# A minibinder against a Nocardia threonyl-tRNA synthetase editing subunit

The starting design is a 75-residue minibinder that lays its first and third helices across strands and loops of its target, the threonyl-tRNA synthetase editing subunit from Nocardia. All structures and binding outcomes here are computational predictions, and none comes from an assay.

Target sequence: MRIFSSRCHRFEYRVTAASPCAVGLEPSDIGVTKPFFDCLLLLVGVERGDLALTGSAVDIVKRIAAQTSSSYIVIDGFAQWAEDDELLGPTTEFDVLASLADALDVLADLAERLEERGELVHLMPFGWSKIRRADVMDGQWTQHVTDVRRDAPAWARRGRSGWSLAPRMRVPCAGSRH

Starting design: SESEKEKEEEKKEFIAYLEILLEKAKEKGLSEEDVKIISEKIEALKKMPFESAIPAMFDLHEALIKFLARAAAKQ

Folding the sequences together gives this model.
Amino acid sequence: MRIFSSRCHRFEYRVTAASPCAVGLEPSDIGVTKPFFDCLLLLVGVERGDLALTGSAVDIVKRIAAQTSSSYIVIDGFAQWAEDDELLGPTTEFDVLASLADALDVLADLAERLEERGELVHLMPFGWSKIRRADVMDGQWTQHVTDVRRDAPAWARRGRSGWSLAPRMRVPCAGSRH
Amino acid sequence: SESEKEKEEEKKEFIAYLEILLEKAKEKGLSEEDVKIISEKIEALKKMPFESAIPAMFDLHEALIKFLARAAAKQ
Repeated sequence: MRIFSSRCHRFEYRVTAASPCAVGLEPSDIGVTKPFFDCLLLLVGVERGDLALTGSAVDIVKRIAAQTSSSYIVIDGFAQWAEDDELLGPTTEFDVLASLADALDVLADLAERLEERGELVHLMPFGWSKIRRADVMDGQWTQHVTDVRRDAPAWARRGRSGWSLAPRMRVPCAGSRH
Repeated sequence: SESEKEKEEEKKEFIAYLEILLEKAKEKGLSEEDVKIISEKIEALKKMPFESAIPAMFDLHEALIKFLARAAAKQ
């Protein structure tokens, strides 16, 4: 799971069209601009197996929210594929629809857990095309990328291509969740 | 700084991922006109600093995923 965070003066979006795996929306919510002020925008890339990481993701998001002095969280989520499993292998079956359905479940779980932990959260409607406008706060530290999975430090694997070709390996660490 | 190097590396990795999605979209019949438009936008991202590239990267990602999802739904 990768989280691209932006600390915004203002963020707004409107949904335009449903795609496969789109959540149901009231007709009155379609084409209507929804504004958010003084917020933390999270662009969340969900990979296969990330349901196991939602507990760690909550801790990281709460840290980012505290560090950026934000009191309101807006989540825009998407399915993201590992290079080795789903898109590049000549023998790997491409299953976009299953990946989208899995990402929806992970994003819903993340939002619910954040709310249970006292955060104010808006989960943007999954599977809808959106028109977005962000007024990001000035400063070098208002935007971050966080990789929730920490099996090996990114600096230790410097020079790797963008997506690992190695199989995902199970790490025997019972304390990886908090 | 170390943080700026990490941001630039993540941008490069995401751009490489967009290029992979574009190749998959080409295999699924994305028009040559749309391939050219998206390819040019991807090249422009390489010249942007991380902070400016984020909105455009995710707009391109959404367009490619939408196409791939619709192509998959027609199977």

On binder helix 1, Glu13 forms a salt bridge with target Arg2, and Tyr17 lies against the target loop carrying Trp81. On helix 3, Phe58 meets target Phe4, Leu43 and Phe78, while Asp59 and Glu62 pair with target Arg132. Each round makes substitutions in the running best, which begins as this design.

## The two helical faces

With Glu13 to Thr, predicted association with the target deteriorates sharply. Threonine cannot replace the salt bridge to target Arg2, so the lost negative charge may matter here, though the variant has no reliable pose to confirm it. The starting design stays.

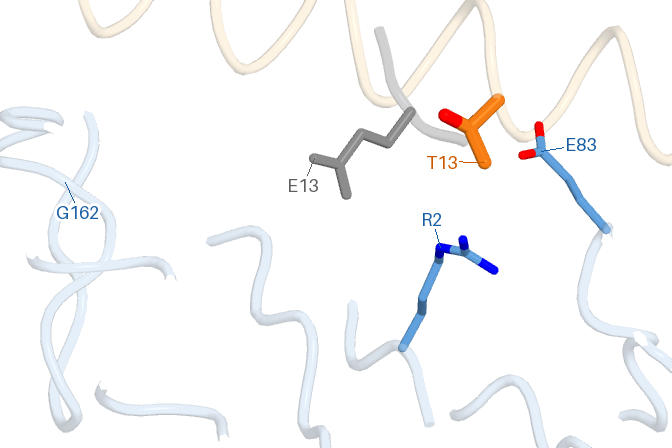
Binder Glu13 to Thr near target Arg2, Glu83 and Gly162, with the old side chain gray, the new one orange and target residues blue. In every panel, a dashed line is a polar contact in that particular model; the description keeps to bonds found in a majority of the models.

Changing Tyr17 to Phe and Leu21 to Phe is expected to make binding far weaker. Both original helix 1 residues touch target Trp81, and Tyr17 hydrogen-bonds to its backbone. Losing the hydroxyl or crowding the loop could be responsible, but the variant cannot be placed with confidence. Neither substitution is kept.

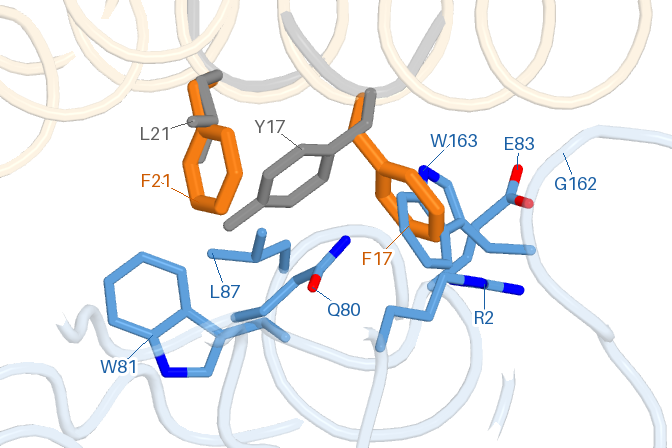
Binder Tyr17 to Phe and Leu21 to Phe, overlaid on the earlier pose near target Gln80, Trp81 and Leu87.

The variant with Phe14 to Tyr and Lys66 to Phe is predicted to engage the target more strongly than the running best. On helix 1, residue 14 trades target Phe4 for Phe78 and Met169 as the pose shifts. On helix 3, residue 66 gives up a hydrogen bond to target Ser129 but spreads its ring over Ser19, Gly127, Trp128 and Ser129. That broader packing may help, although the two effects are not separated. Both substitutions carry forward.

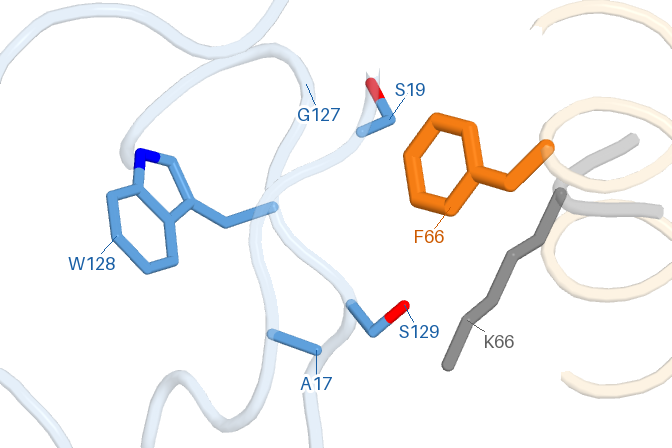
Binder Lys66 to Phe beside target Ser19, Gly127, Trp128 and Ser129.

For Lys7 to His and Lys28 to Arg, toward opposite ends of helix 1, the takeaway is that predicted binding holds about steady. Residue 7 loses a glancing contact with target Gln140, and Arg28 gains a salt bridge to target Glu93. Peripheral charge pairs often add little because water competes for them. The running best is unchanged.

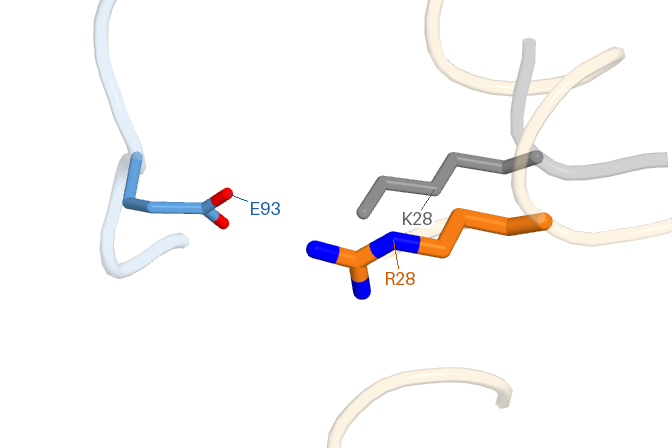
Binder Lys28 to Arg with target Glu93.

## Around target Arg132

In the Glu62 to Trp variant, modelled recognition of the target is far poorer than in the running best. Glu62 pairs with target Arg132 and hydrogen-bonds to the backbone of target Lys130. A bulky, neutral indole probably suits this polar site badly, though no dependable pose emerges. Glu62 stays.

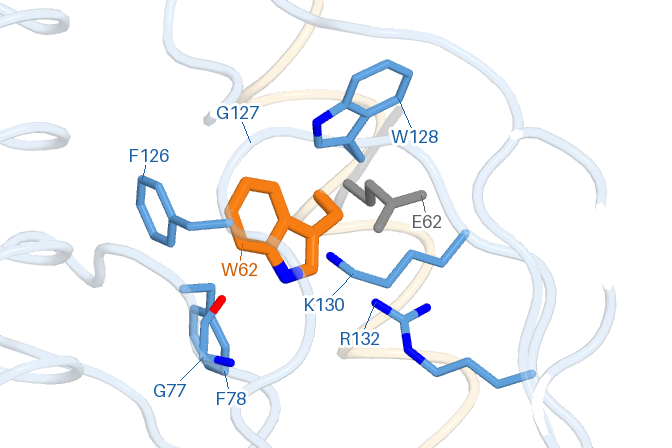
Binder Glu62 to Trp near target Phe78, Lys130 and Arg132.

With Glu62 to Gln and Phe66 to Lys, computed association deteriorates greatly. The pair removes both the charge facing target Arg132 and the ring lying against target Trp128. The variant's placement is uncertain, and the loss cannot be assigned to either substitution alone. Both are set aside.

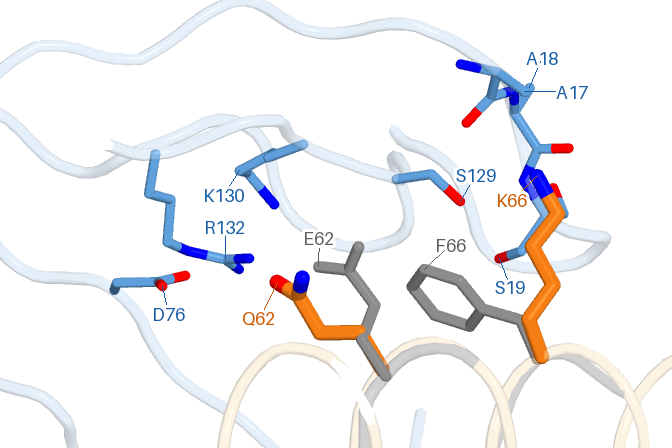
Binder Glu62 to Gln and Phe66 to Lys, overlaid on the earlier pose near target Ser19, Ser129 and Arg132.

Changing Glu62 to Asp is expected to make little difference to binding. In a shifted pose, the shorter acid loses the hydrogen bond to target Lys130 but touches Phe78 and keeps the Arg132 salt bridge. This suggests that charge matters more here than exact reach. The running best keeps glutamate.

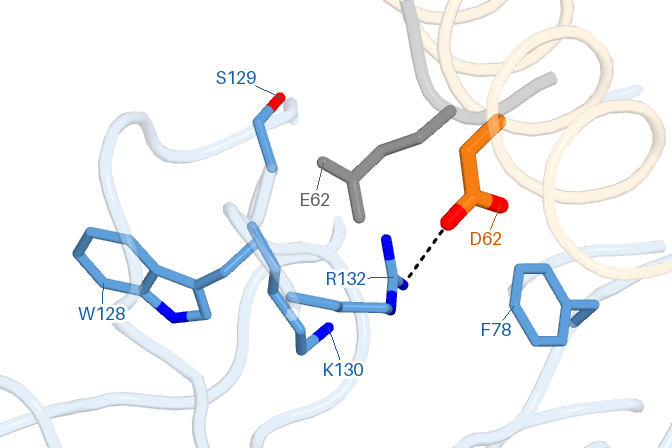
Binder Glu62 to Asp near target Phe78, Lys130 and Arg132.

## The hydrophobic strands and the target's Trp81 loop

The Pro55 to Phe variant is predicted to engage the target more strongly than the running best. Proline makes no lasting contact from helix 3, whereas phenylalanine reaches Leu41, Leu43, Ala134 and Val136 on the target's strands. Burying this nonpolar patch probably helps, and removing proline may also steady the helix. Phe55 carries forward.

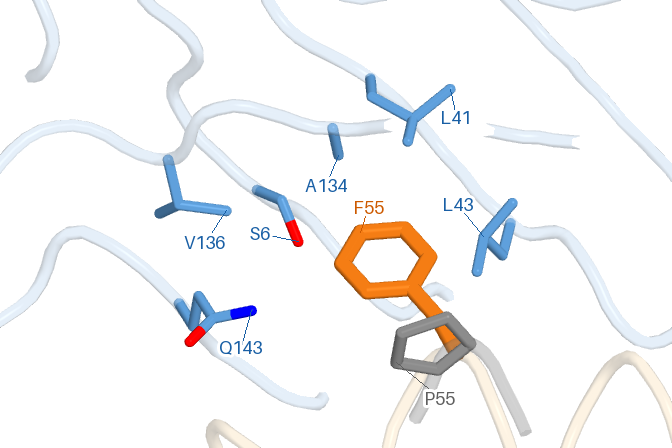
Binder Pro55 to Phe with target Leu41, Leu43, Ala134 and Val136.

For Lys24 to Leu, the takeaway is that predicted binding improves. This helix 1 position moves from target Leu88 to Trp81 and Phe94, and binder Ile20 also picks up target Trp81. An uncharged, oily side chain plausibly suits those rings better than lysine does. Leu24 joins the running best.

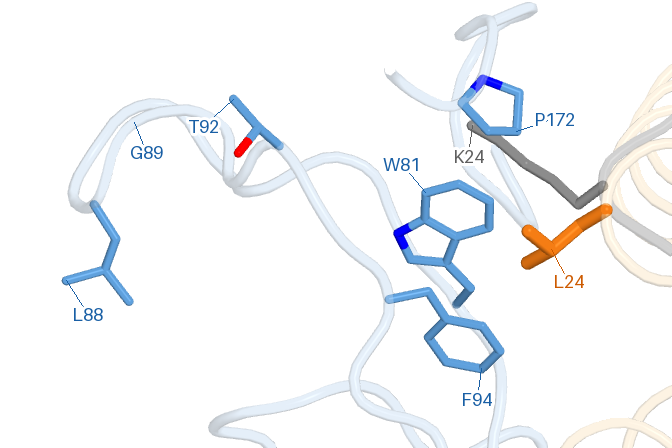
Binder Lys24 to Leu near target Trp81, Leu88 and Phe94.

In the variant with Tyr17 to Thr and Phe66 to Tyr, modelled recognition is poorer than in the running best. Thr17 still touches target Trp81 but loses the backbone hydrogen bond and the contact with target Gln80. Tyr66 keeps its packing and adds a hydrogen bond to the backbone of target Gly127. Position 17 therefore looks the likelier cause, though binder Leu24 and Leu68 also slip off target Phe94. Neither substitution is kept.

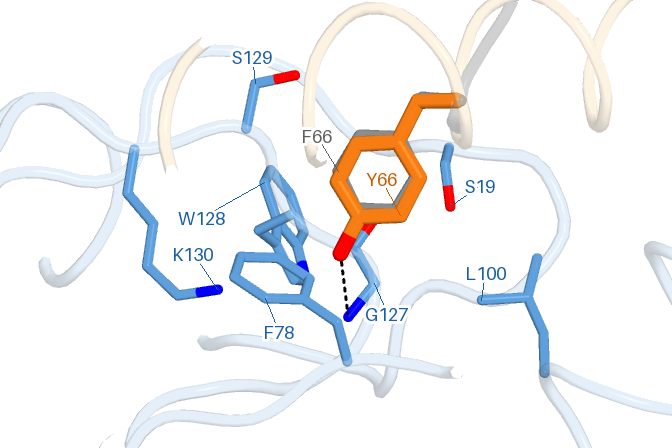
Binder Phe66 to Tyr beside target Ser19, Gly127, Trp128 and Ser129.

## The rim of the interface

With Glu51 to Asn, computed association seems to hold. Both side chains rest against target Gln143 from helix 3, and asparagine adds a hydrogen bond to it. That bond may merely replace one with water. Glu51 stays.

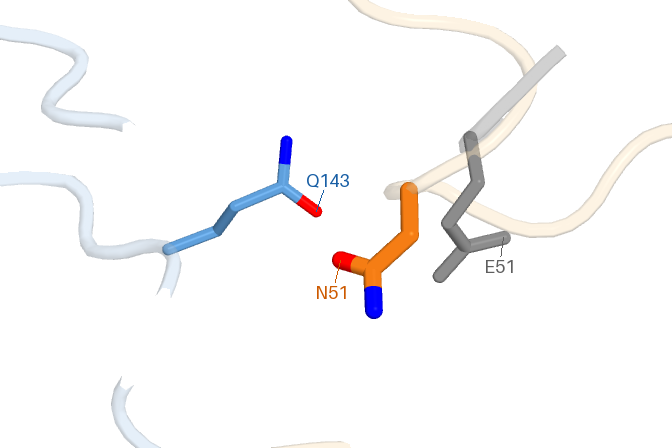
Binder Glu51 to Asn with target Gln143.

Changing Glu10 to Asn is expected to leave binding much the same. This helix 1 position keeps its contact with target Val145 and gains a hydrogen bond to target Arg2, so the site appears to tolerate either an acid or an amide. The substitution is not carried forward.

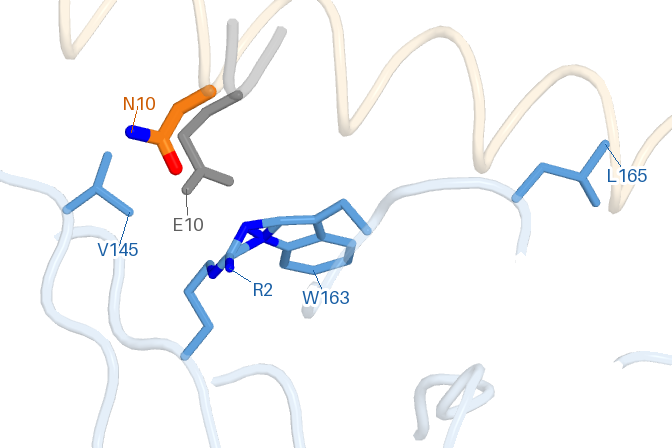
Binder Glu10 to Asn near target Arg2 and Val145.

The variant with Lys7 to Met and Leu21 to Phe is predicted to engage the target less strongly than the running best. Met7 cannot make lysine's hydrogen bond to the backbone of target Gln143. Phe21 presses more fully on target Trp81 and Phe94, while binder Phe58 leaves target Phe4 for other neighbours. Either the missing bond or the rearranged packing could be costly, and both substitutions are dropped.

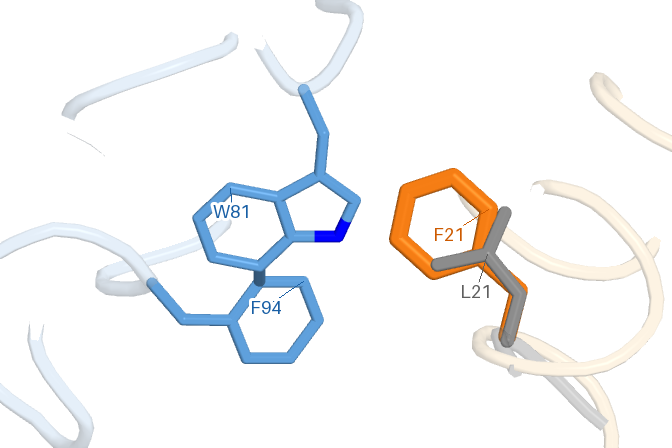
Binder Leu21 to Phe with target Trp81 and Phe94.

For Ser3 to Ile, the takeaway is that predicted binding hardly moves. Near the start of helix 1, serine grazes target Trp141 and isoleucine grazes target Gln140, probably burying too little surface to matter. Ser3 stays.

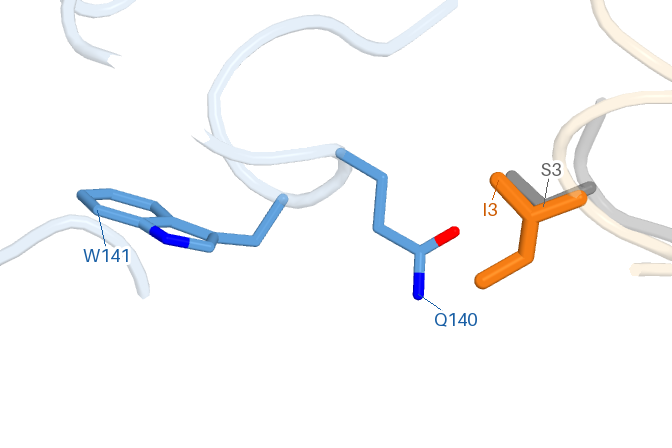
Binder Ser3 to Ile near target Gln140 and Trp141.

## Helix 3 across the strands

In the variant with Glu62 to Gln and Phe66 to Ile, modelled recognition is far poorer than in the running best. Gln62 reduces the salt bridge with target Arg132 to a hydrogen bond and loses the bond to target Lys130. Ile66 retains target Ser19 and Ser129 but no longer covers Gly127 or Trp128. The pose shifts too, and binder Tyr17 loses its hydrogen bond. Both substitutions may contribute, and neither is kept.

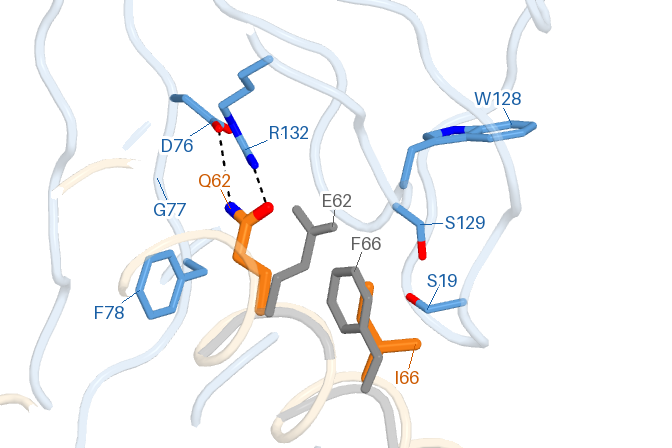
Binder Glu62 to Gln and Phe66 to Ile near target Ser19, Trp128, Ser129 and Arg132.

With Phe55 to Asp, computed association deteriorates sharply. The contacts with target Leu41, Leu43, Ala134 and Val136 vanish. Like proline, aspartate leaves this patch uncovered, and its charge is probably unwelcome beside a nonpolar surface. Phe55 remains.

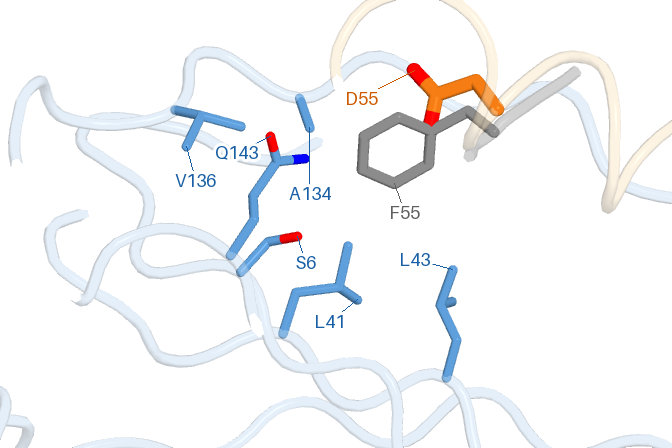
Binder Phe55 to Asp with target Leu41, Leu43, Ala134 and Val136.

## The middle of helix 1

Changing Tyr17 to Val is expected to weaken binding. Valine only brushes target Trp81, losing the backbone hydrogen bond and the packing against target Gln80. This single substitution supports a role for tyrosine's long, hydroxyl-tipped side chain, without separating ring from hydroxyl. Tyr17 stays.

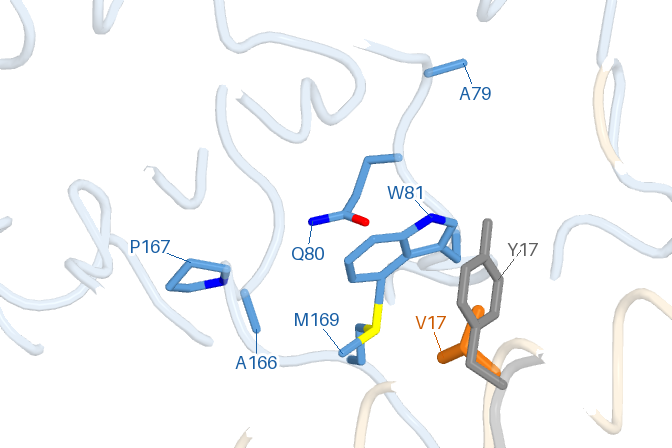
Binder Tyr17 to Val near target Ala79, Gln80 and Trp81.

The variant with Glu13 to Asp and Tyr14 to Met is predicted to engage the target about as strongly as the running best. By now Glu13 only skims target Trp163 and Leu165, so Asp13 gives up little contact and keeps the charge. Met14 holds target Phe4 and trades Leu165 for Trp81, while binder Tyr17 moves its hydrogen bond to the backbone of target Gln80. These exchanges appear to balance, and the running best stands.

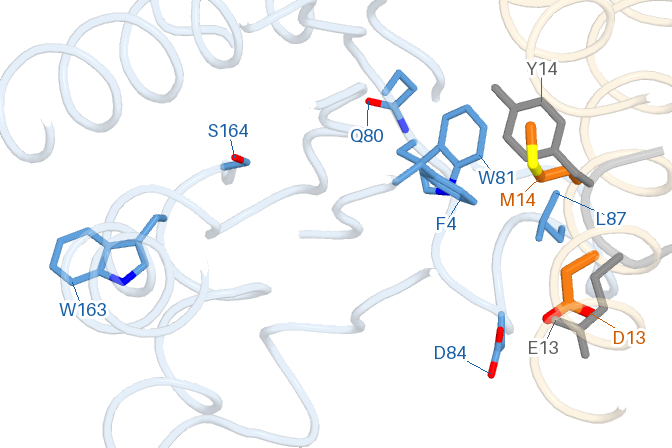
Binder Glu13 to Asp and Tyr14 to Met near target Phe4, Gln80, Trp81 and Trp163.

## The whole interface

The best design overall carries Phe14 to Tyr, Lys24 to Leu, Pro55 to Phe and Lys66 to Phe. It ranks far above the start in predicted binding, with a confidently modelled interface.

Final design: SESEKEKEEEKKEYIAYLEILLELAKEKGLSEEDVKIISEKIEALKKMPFESAIFAMFDLHEALIFFLARAAAKQ

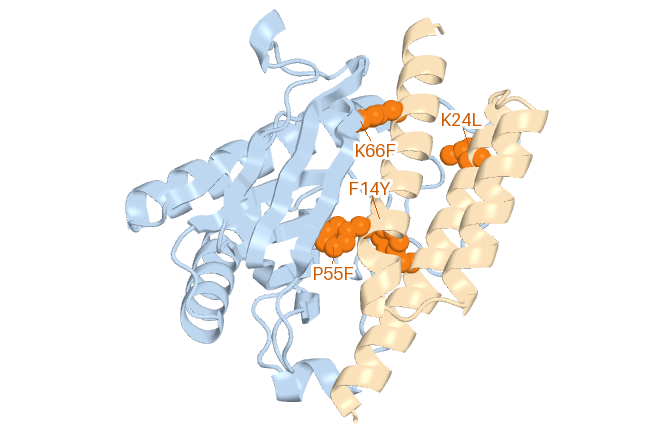
The whole final complex, with the target pale blue, the binder pale orange and side chains that differ from the start as orange spheres.

On binder helix 3, the predictions favor a large hydrophobic residue at 55 over the target's Leu41 and Leu43 patch, and an acid at 62, either Glu or Asp, facing target Arg132. They also lean toward an aromatic ring at 66, though that position only ever changes alongside another. Binder Phe58 and Asp59 contact the same face but are never varied.

On helix 1, they favor tyrosine at 17 and a nonpolar residue such as leucine at 24, both against target Trp81. Position 14 appears to accept tyrosine or methionine, and extra polar contacts from positions 10, 28 and 51 bring no evident gain.

The predictions argue against aspartate or proline at 55, tryptophan at 62, small branched residues at 17 and, at least in the starting design, threonine at 13. Glutamine at 62 and phenylalanine at 17 or 21 also deserve caution, although that evidence comes only from paired substitutions.